# Antibody side chains against small nuclear ribonucleoprotein F

The target is small nuclear ribonucleoprotein F: MSSLPLNPKPFLNGLTGKPVMVKLKWGMEYKGYLVSVDGYMNMQLANTEEYIDGALSGHLGEVLIRCNNVLYIRGVEEEEEDGEMRE

The starting antibody Fv, with heavy (HC) and light (LC) chains each numbered sequentially: VH: QVQLVQSGAEVKKPGSSVKVSCKASGYTFDNYAISWVRQAPGQGLEYLGIIILIIDEANYNEKFKGRVTITADKSTSTAYMELSSLRSEDTAVYYCARHSSLLVIIVGDELVWGQGTMVTVSS VL: DVVMTQSPLSLPVTLGQPASISCRSSQSVEKSLGFTFLYWFQQRPGQSPRRLIYKVSNRDSGVPDRFSGSGSGTDFTLKISRVEAEDVGVYYCMQDDEDIWTFGQGTKLEIK

Co-folded model of the target and the binder:
């Protein structure tokens, strides 16, 4: 049995251009579109919203986040308005 | 409407210490950084150091390491810069400035300066 | 250690004429995240510094469009297309390298 080195870059590259939720070690969360990831796994988000205790606390726009501060990152479903379908 | 208000002017003797306050309002204090910069009369801007509030860590310009201490009180949204072993060449206007840090950089966010605090060191 | 060198240090300009200020870094300013955190500040007599330009070429809100920034690598320029009387003051470039700030020496702009 062997264990492979953990390399999150392919996972992050797969999320590029998609909405993500990033949680920091201190509890705040940032939801935005993942624009880019550099070689040190630092991330650029667009249209970023800040969430504190699950509640929207602000709209920040373009944000850069160091991976050292990240507790986790996940993809989220696109936030589409789909309340009405017309026949 | 981000605002930084600094404490008033001080006159100090050589060898003493000074502690300048910088009270912040209009934003979430804990999510930003406060840097300190000084300007001697007729001279340029000189960086002293930073406090990164989210992790409560300070970093200093090597020139001042050992003489400068930067702290904050989150409950009053106030940052402090203390400079010890004062000399006449420490006579300057001291500024605080609020900005995002490398931990969470808000691109294009406003860089806000305090009004400055004159510290005069004379015998 | 990074050194930021401005040229000229004194810049007398006739009203209505263009002005140009150079800033050279001893090392490349381009950093991780693909951004270049190069700033230009204006300090009018007796006032706190005011940021004019962030990220090389982006004007801050309320900054007149006669101010422009450009450059890459180690060489950066602030231009004023038509100098006005209110532009008198000292201009600083600054690099923000992982929250460590390094200022140029300043360029004093005067109306001749």
């Amino acid at each position: 049995m062997s264990s492979l080195p953990l390399n999150p870059k392919p996972f992050l590259n797969g999320l590029t251009g998609k909405p993500v939720m990033v949680k920091l070690k201190w509890g705040m969360e940032y939801k935005g579109y993942l624009v880019s990831v550099d070689g040190y796994m630092n991330m650029q988000l667009a249209n970023t919203e800040e969430y504190i205790d699950g509640a929207l606390s602000g709209h920040l726009g373009e944000v850069l986040i160091r991976c050292n501060n990240v507790l986790y990152i996940r993809g989220v479903e696109e936030e589409e308005e789909d309340g009405e379908m017309r026949e | 409407q981000v605002q930084l208000v600094q404490s008033g002017a001080e006159v100090k003797k050589p060898g003493s210490s000074v502690k300048v306050s910088c009270k912040a309002s209009g934003y979430t204090f804990d999510n930003y950084a406060i840097s300190w910069v000084r300007q001697a009369p007729g001279q340029g801007l000189e960086y002293l150091g930073i406090i990164i509030l989210i992790i409560d860590e300070a970093n200093y310009n090597e020139k001042f390491k050992g003489r400068v201490t930067i702290t904050a009180d989150k409950s009053t949204s106030t940052a402090y810069m203390e400079l010890s072993s004062l000399r006449s060449e420490d006579t300057a206007v001291y500024y605080c400035a609020r900005h995002s840090s490398l931990l969470v950089i808000i691109v294009g966010d406003e860089l806000v300066w305090g009004q400055g605090t004159m510290v005069t060191v004379s015998s | 250690d990074v050194v930021m060198t401005q040229s000229p240090l004194s810049l007398p300009v006739t009203l209505g004429q263009p002005a140009s200020i150079s800033c050279r870094s001893s090392q490349s300013v381009e950093k991780s995240l693909g951004f270049t955190f190069l700033y230009w500040f204006q300090q009018r007599p007796g006032q706190s510094p005011r940021r004019l330009i962030y990220k090389v070429s982006n004007r801050d809100s309320g900054v007149p469009d006669r101010f422009s920034g450009s450059g890459s690598g180690t060489d950066f320029t602030l231009k004023i297309s038509r100098v006005e009387a209110e532009d008198v003051g000292v201009y600083y470039c600054m690099q923000d390298d992982e929250d460590i700030w390094t200022f140029g020496q300043g360029t004093k702009l005067e109306i001749k």

All structures and effects on binding are computed predictions, not measurements.

## CDR-H3 and the LC loops along the target's strands

Design 1 puts leucine in place of HC Ile106 and is predicted to be deleterious. The isoleucine rests against target Leu60, whereas the leucine variant cannot be placed reliably on the target. Since these side chains are isomers, shape probably matters here: isoleucine branches at the β-carbon, which favors an extended backbone.

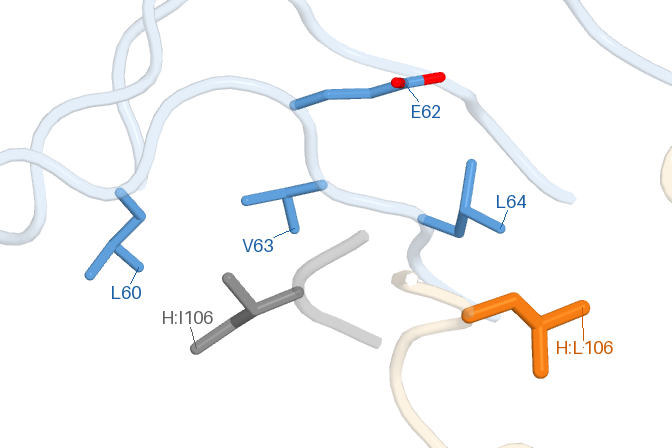
Leucine (orange) in place of HC Ile106 (gray), overlaid on the earlier pose, with target Leu60, Glu62, Val63 and Leu64 in blue. Throughout, dashed lines are the polar contacts of just the one model drawn; the description keeps to bonds found in a majority of the models.

Design 2, with tyrosine in place of LC Glu98, is predicted to be neutral. The glutamate only grazes target Arg66, while the tyrosine lies against it. LC Leu33 also gains target Met43 and Gln44, but HC Val107 loses target Leu64. The starting design remains the baseline.

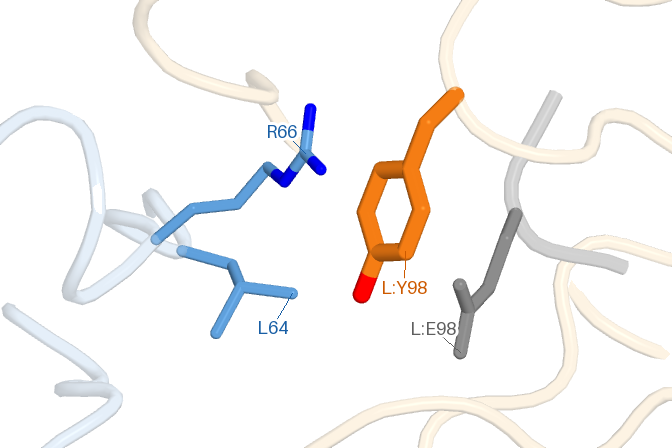
Tyrosine in place of LC Glu98, with target Leu64 and Arg66.

Tryptophan in place of HC Val104, in design 3, is predicted to be deleterious. Valine sits against target Tyr30, and the variant has no dependable binding geometry. The indole may be too large for this site.

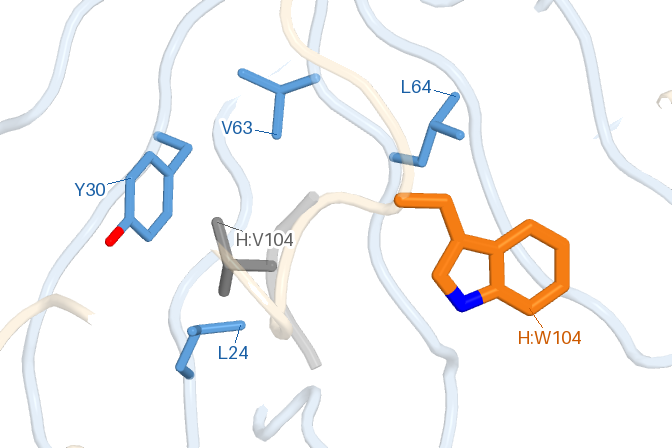
Tryptophan in place of HC Val104, overlaid on the earlier pose, with target Leu24, Tyr30, Val63 and Leu64.

Design 4 combines aspartate in place of HC Val107 with lysine in place of LC Leu33, and the predicted effect is neutral. Aspartate keeps the backbone hydrogen bond to target Glu62, but loses Leu64 and brings its negative charge near Glu62. Lysine meets target Tyr40, giving up leucine's backbone hydrogen bond to Asp38 and its contact with Asn42. The contacts do not explain why these changes are tolerated.

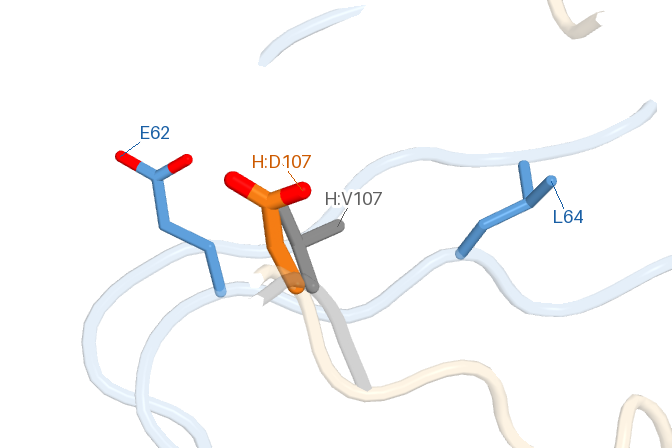
Aspartate in place of HC Val107, with target Glu62 and Leu64.

In design 5, histidine in place of HC Val107 is predicted to be deleterious. Valine pairs its backbone with target Glu62 and fits against Glu62 and Leu64. A ring may suit that space poorly, though the variant's pose is too uncertain to tell.

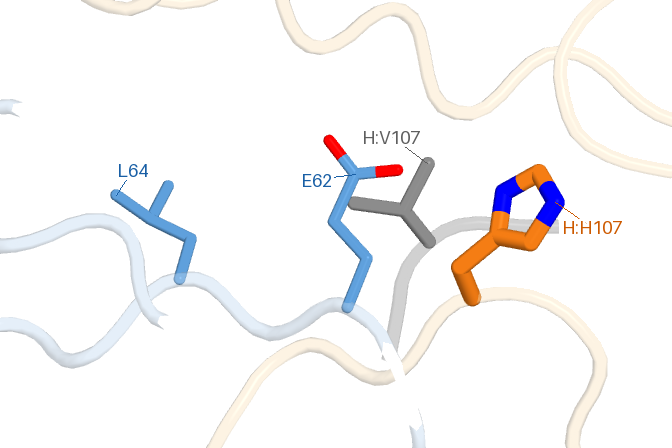
Histidine in place of HC Val107, with target Glu62 and Leu64.

## Around target Trp26, Glu62 and Arg66

Design 6 has leucine in place of HC Ile55, a substitution predicted to be neutral. Either residue lets CDR-H2 lean on target Trp26, suggesting that the indole accepts more than one aliphatic shape. LC Leu33 also picks up target Gln44.

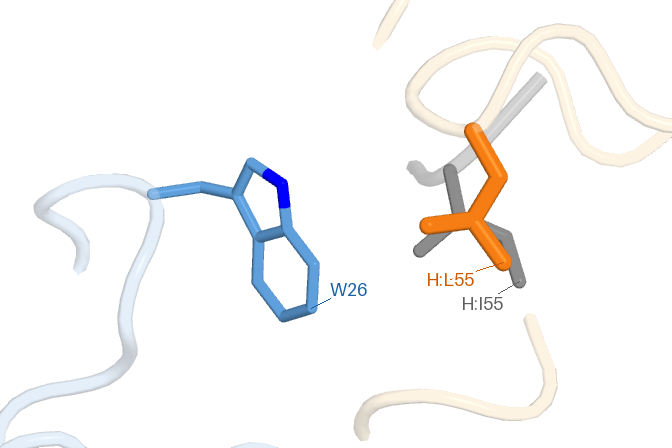
Leucine in place of HC Ile55, with target Trp26.

For design 7, valine in place of LC Ile100, the prediction is neutral. Neither side chain makes a lasting contact with the target from this CDR-L3 position.

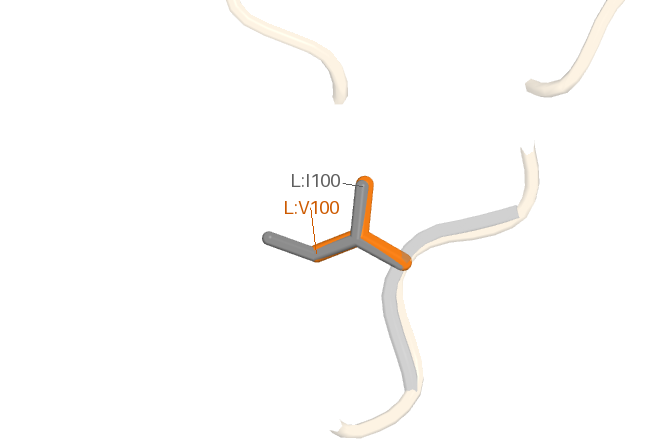
Valine in place of LC Ile100, with the old binder overlaid on the new pose and no target residue near enough to draw.

Serine in place of HC Leu102, in design 8, is predicted to be strongly beneficial. Leucine presses against target Arg66, while serine only brushes Arg66 and Asn69. A plausible reading is that a bulky hydrophobic group suits this charged, polar patch poorly, so less contact can be an advantage. Design 8 becomes the baseline.

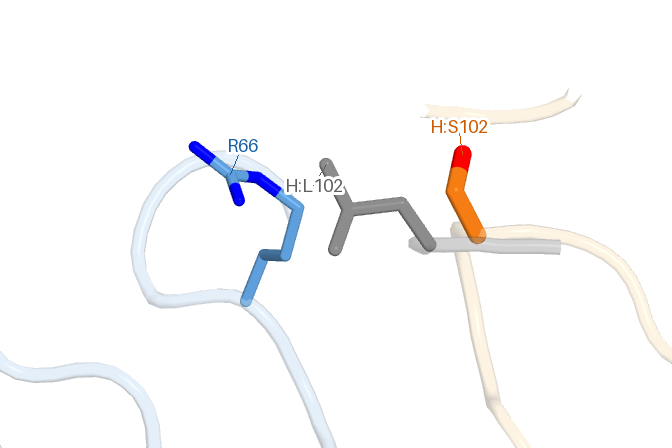
Serine in place of HC Leu102, with target Arg66.

Design 9 puts asparagine in place of HC Val107 and is predicted to be strongly deleterious. Asparagine keeps the backbone pairing with target Glu62 and adds a hydrogen bond to that residue, but loses Leu64. Elsewhere, HC Asn31 loses its hydrogen bond to target Glu50, and LC Leu33 gains target Ser36. Lost hydrophobic packing is at most a partial explanation, since aspartate also gives up Leu64 in the neutral design 4.

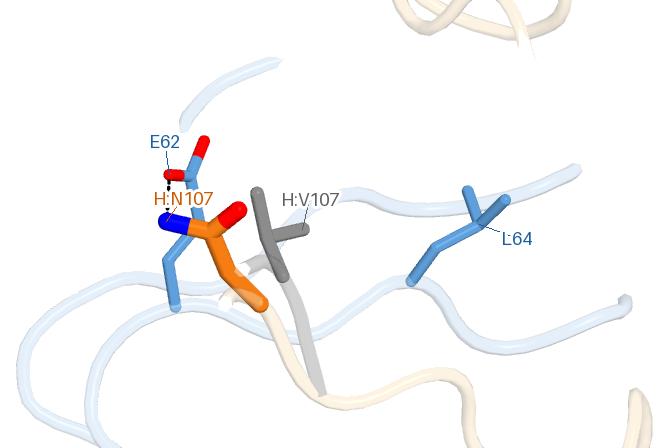
Asparagine in place of HC Val107, with target Glu62 and Leu64.

## CDR-L1 and CDR-H1 alongside CDR-H3

With leucine in place of LC Phe37, design 10 is predicted to be neutral. The phenyl ring touches target Leu64, while leucine has no steady partner, and the hydrogen bond from HC Asn31 to target Glu50 also disappears. The ring may be dispensable because other binder residues cover Leu64.

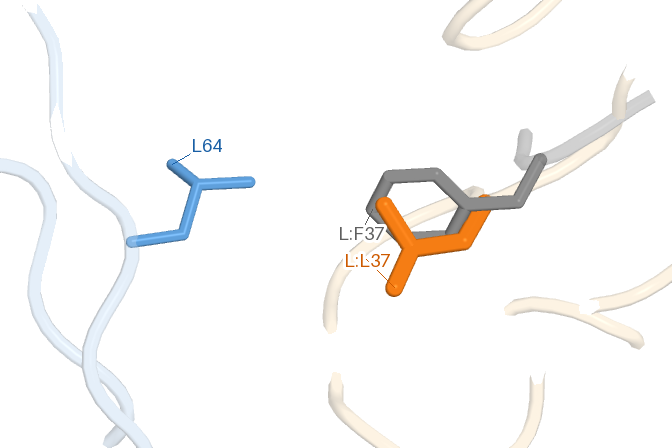
Leucine in place of LC Phe37, with target Leu64.

Design 11, alanine in place of LC Glu30, is predicted to be beneficial. Neither residue holds a contact with the target, although HC Asn31 gains a hydrogen bond to target Ser57. Any effect is presumably indirect, and the local contacts do not account for it. The new baseline carries LC Ala30 along with HC Ser102.

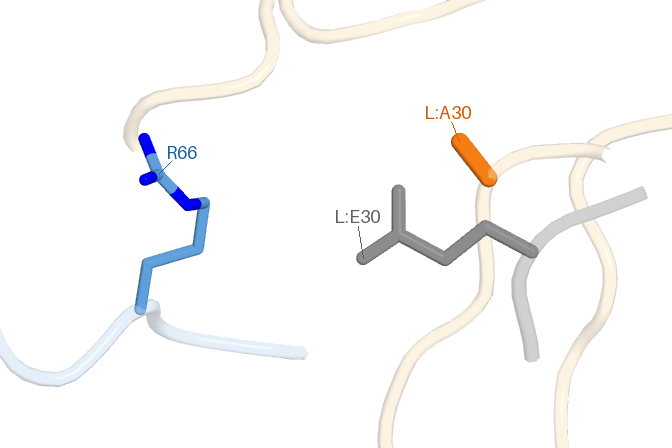
Alanine in place of LC Glu30, with target Arg66.

Design 12 pairs arginine in place of HC Asn31 with valine in place of HC Ile106, and together they are predicted to be neutral. Arginine trades hydrogen bonds to target Glu50 and Ser57 for a salt bridge to Glu50 and contact with Ile52. Valine still reaches target Leu60. Set beside design 1, this fits a preference for β-branching at HC 106, although the paired substitutions could offset each other.

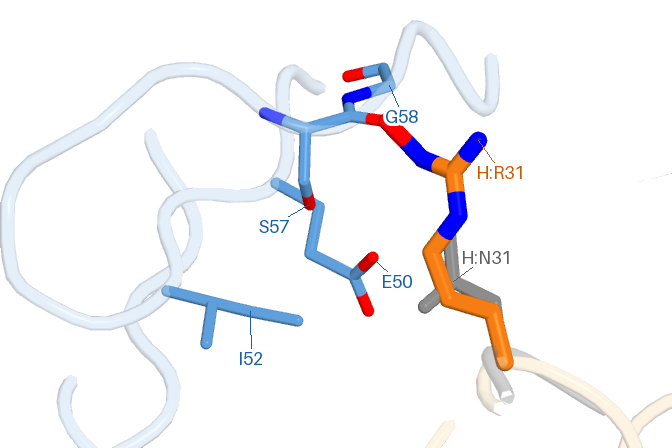
Arginine in place of HC Asn31, with target Glu50, Ile52, Ser57 and Gly58.

In design 13, isoleucine in place of HC Leu103 and leucine in place of LC Ser32 are jointly predicted to be beneficial. HC 103 lies against target Trp26 before and after. LC 32 exchanges a hydrogen bond to target Asn42 for packing across Asn42, Leu64 and Arg66, while HC Ile54 loses target Ile52. The broader nonpolar contact from LC 32 may help, but neither substitution is tested alone. Both enter the baseline.

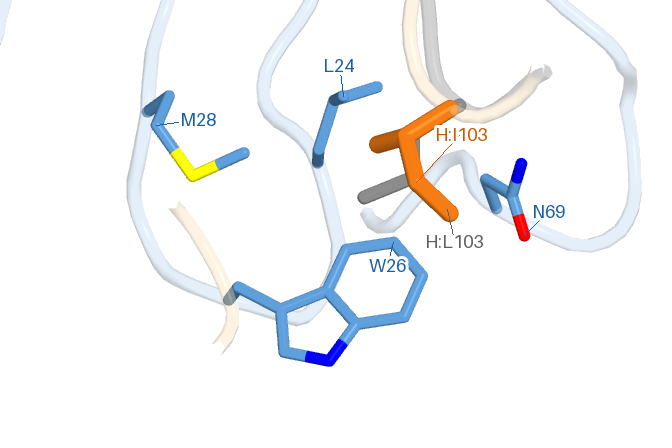
Isoleucine in place of HC Leu103, with target Leu24, Trp26, Met28 and Asn69.

Phenylalanine in place of HC Val104 and tyrosine in place of LC Phe37 make design 14, which is predicted to be strongly deleterious. Valine contacts target Tyr30 and Val63, and phenylalanine extends this to Leu24, Leu60 and Ile65. The new tyrosine keeps only a glancing contact with target Leu64. HC Ile103 gains a backbone hydrogen bond to target Asn69, while HC Asn31 loses its bond to Ser57. Crowding at HC 104 would agree with the tryptophan result, but LC 37 may share the blame.

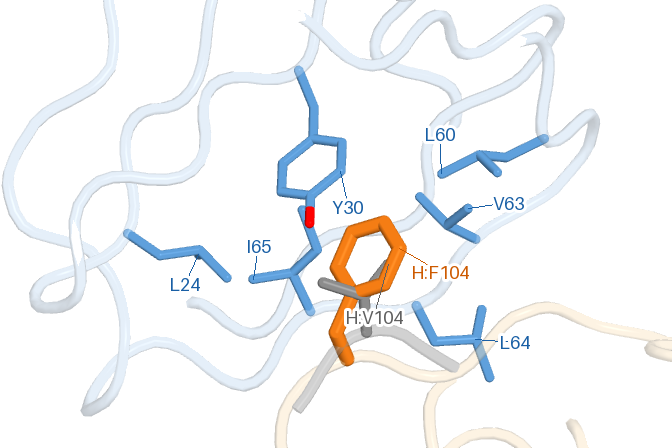
Phenylalanine in place of HC Val104, with target Leu24, Tyr30, Leu60, Val63 and Ile65.

## Target Arg66 and the Val37–Gln44 patch

Design 15 has aspartate in place of LC Glu98, with a neutral predicted effect. In this baseline the glutamate lies along target Arg66 and forms a salt bridge with it, whereas the shorter aspartate scarcely reaches. The bridge therefore seems to contribute little.

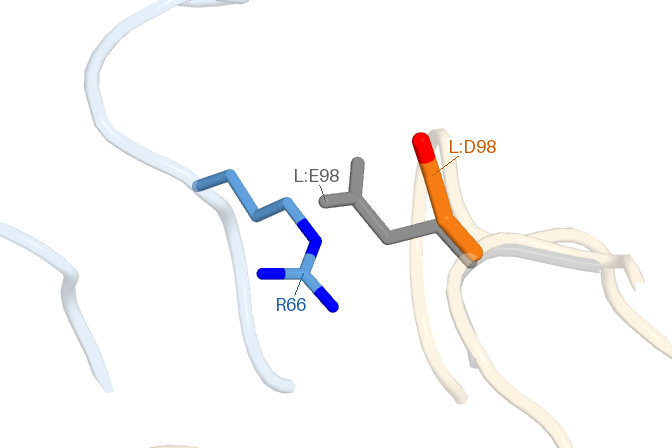
Aspartate in place of LC Glu98, with target Arg66.

Isoleucine in place of LC Leu33, in design 16, is predicted to be neutral. It retains target Asp38, Asn42, Met43 and Gln44 but lets go of Val37 and Leu64, while LC Phe35 gains Gln44. This patch appears to accept either isomer.

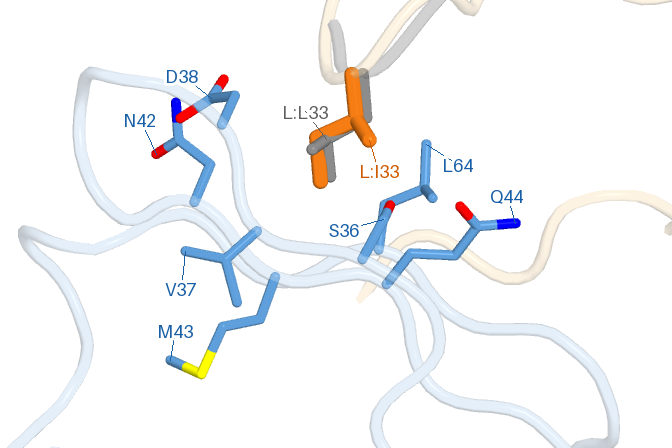
Isoleucine in place of LC Leu33, with target Val37, Asp38, Asn42, Met43, Gln44 and Leu64.

Design 17 puts glutamate in place of HC Ser102 and is predicted to be neutral. Where serine skims target Arg66 and Asn69, glutamate forms a salt bridge with Arg66, but LC Glu98 loses its own. The arginine apparently just changes partners. With glutamate matching serine, polarity may matter more than size here.

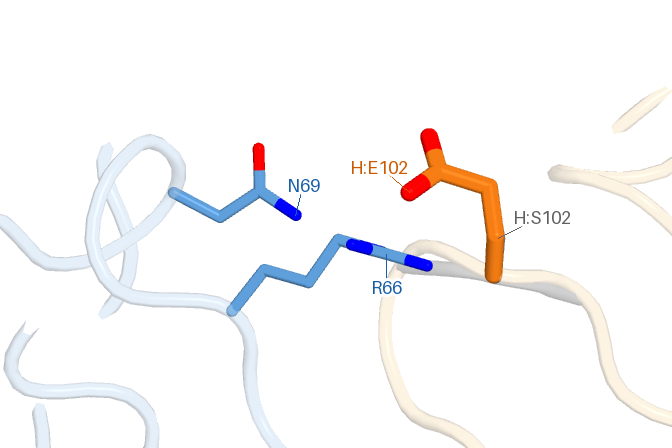
Glutamate in place of HC Ser102, with target Arg66 and Asn69.

## The whole interface

Design 13 is the best overall, with a confidently modelled interface and predicted binding far better than that of the start. It carries HC Ser102, HC Ile103, LC Ala30 and LC Leu32.

Its sequence is: VH: QVQLVQSGAEVKKPGSSVKVSCKASGYTFDNYAISWVRQAPGQGLEYLGIIILIIDEANYNEKFKGRVTITADKSTSTAYMELSSLRSEDTAVYYCARHSSSIVIIVGDELVWGQGTMVTVSS VL: DVVMTQSPLSLPVTLGQPASISCRSSQSVAKLLGFTFLYWFQQRPGQSPRRLIYKVSNRDSGVPDRFSGSGSGTDFTLKISRVEAEDVGVYYCMQDDEDIWTFGQGTKLEIK

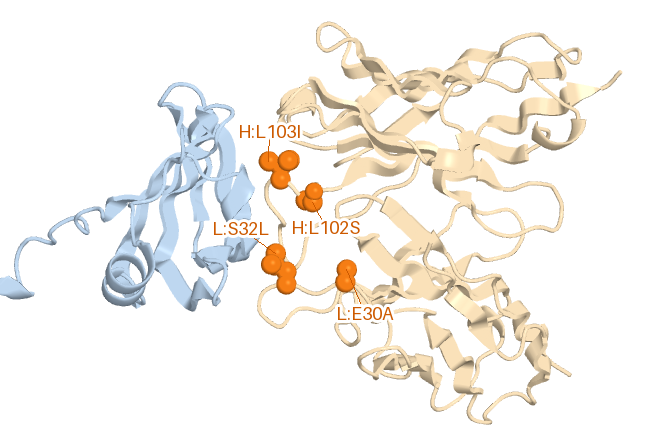
The final complex, with the target pale blue, the binder pale orange and side chains that differ from the start as orange spheres.

The predictions favor a CDR-H3 that pairs with a target strand, through backbone hydrogen bonds from HC Ile105 to Leu64 and from HC Val107 to Glu62. Compact, β-branched side chains suit this stretch: valine at HC 104 against target Tyr30 and Val63, isoleucine or perhaps valine at HC 106 against Leu60, and valine at HC 107. The choices to avoid are large aromatics at HC 104, leucine at HC 106, and histidine or asparagine at HC 107.

Around this core, the favored design sets aliphatic residues at HC 54, 55 and 103 against target Met28 and Trp26. Hydrophobic residues at LC 32, 33, 35 and 37 cover target Leu64 and its surroundings, with some freedom at LC 33 and 37. Near target Arg66, the predictions prefer a polar residue to leucine at HC 102, and alanine to glutamate at LC 30, while a salt bridge to that arginine appears optional.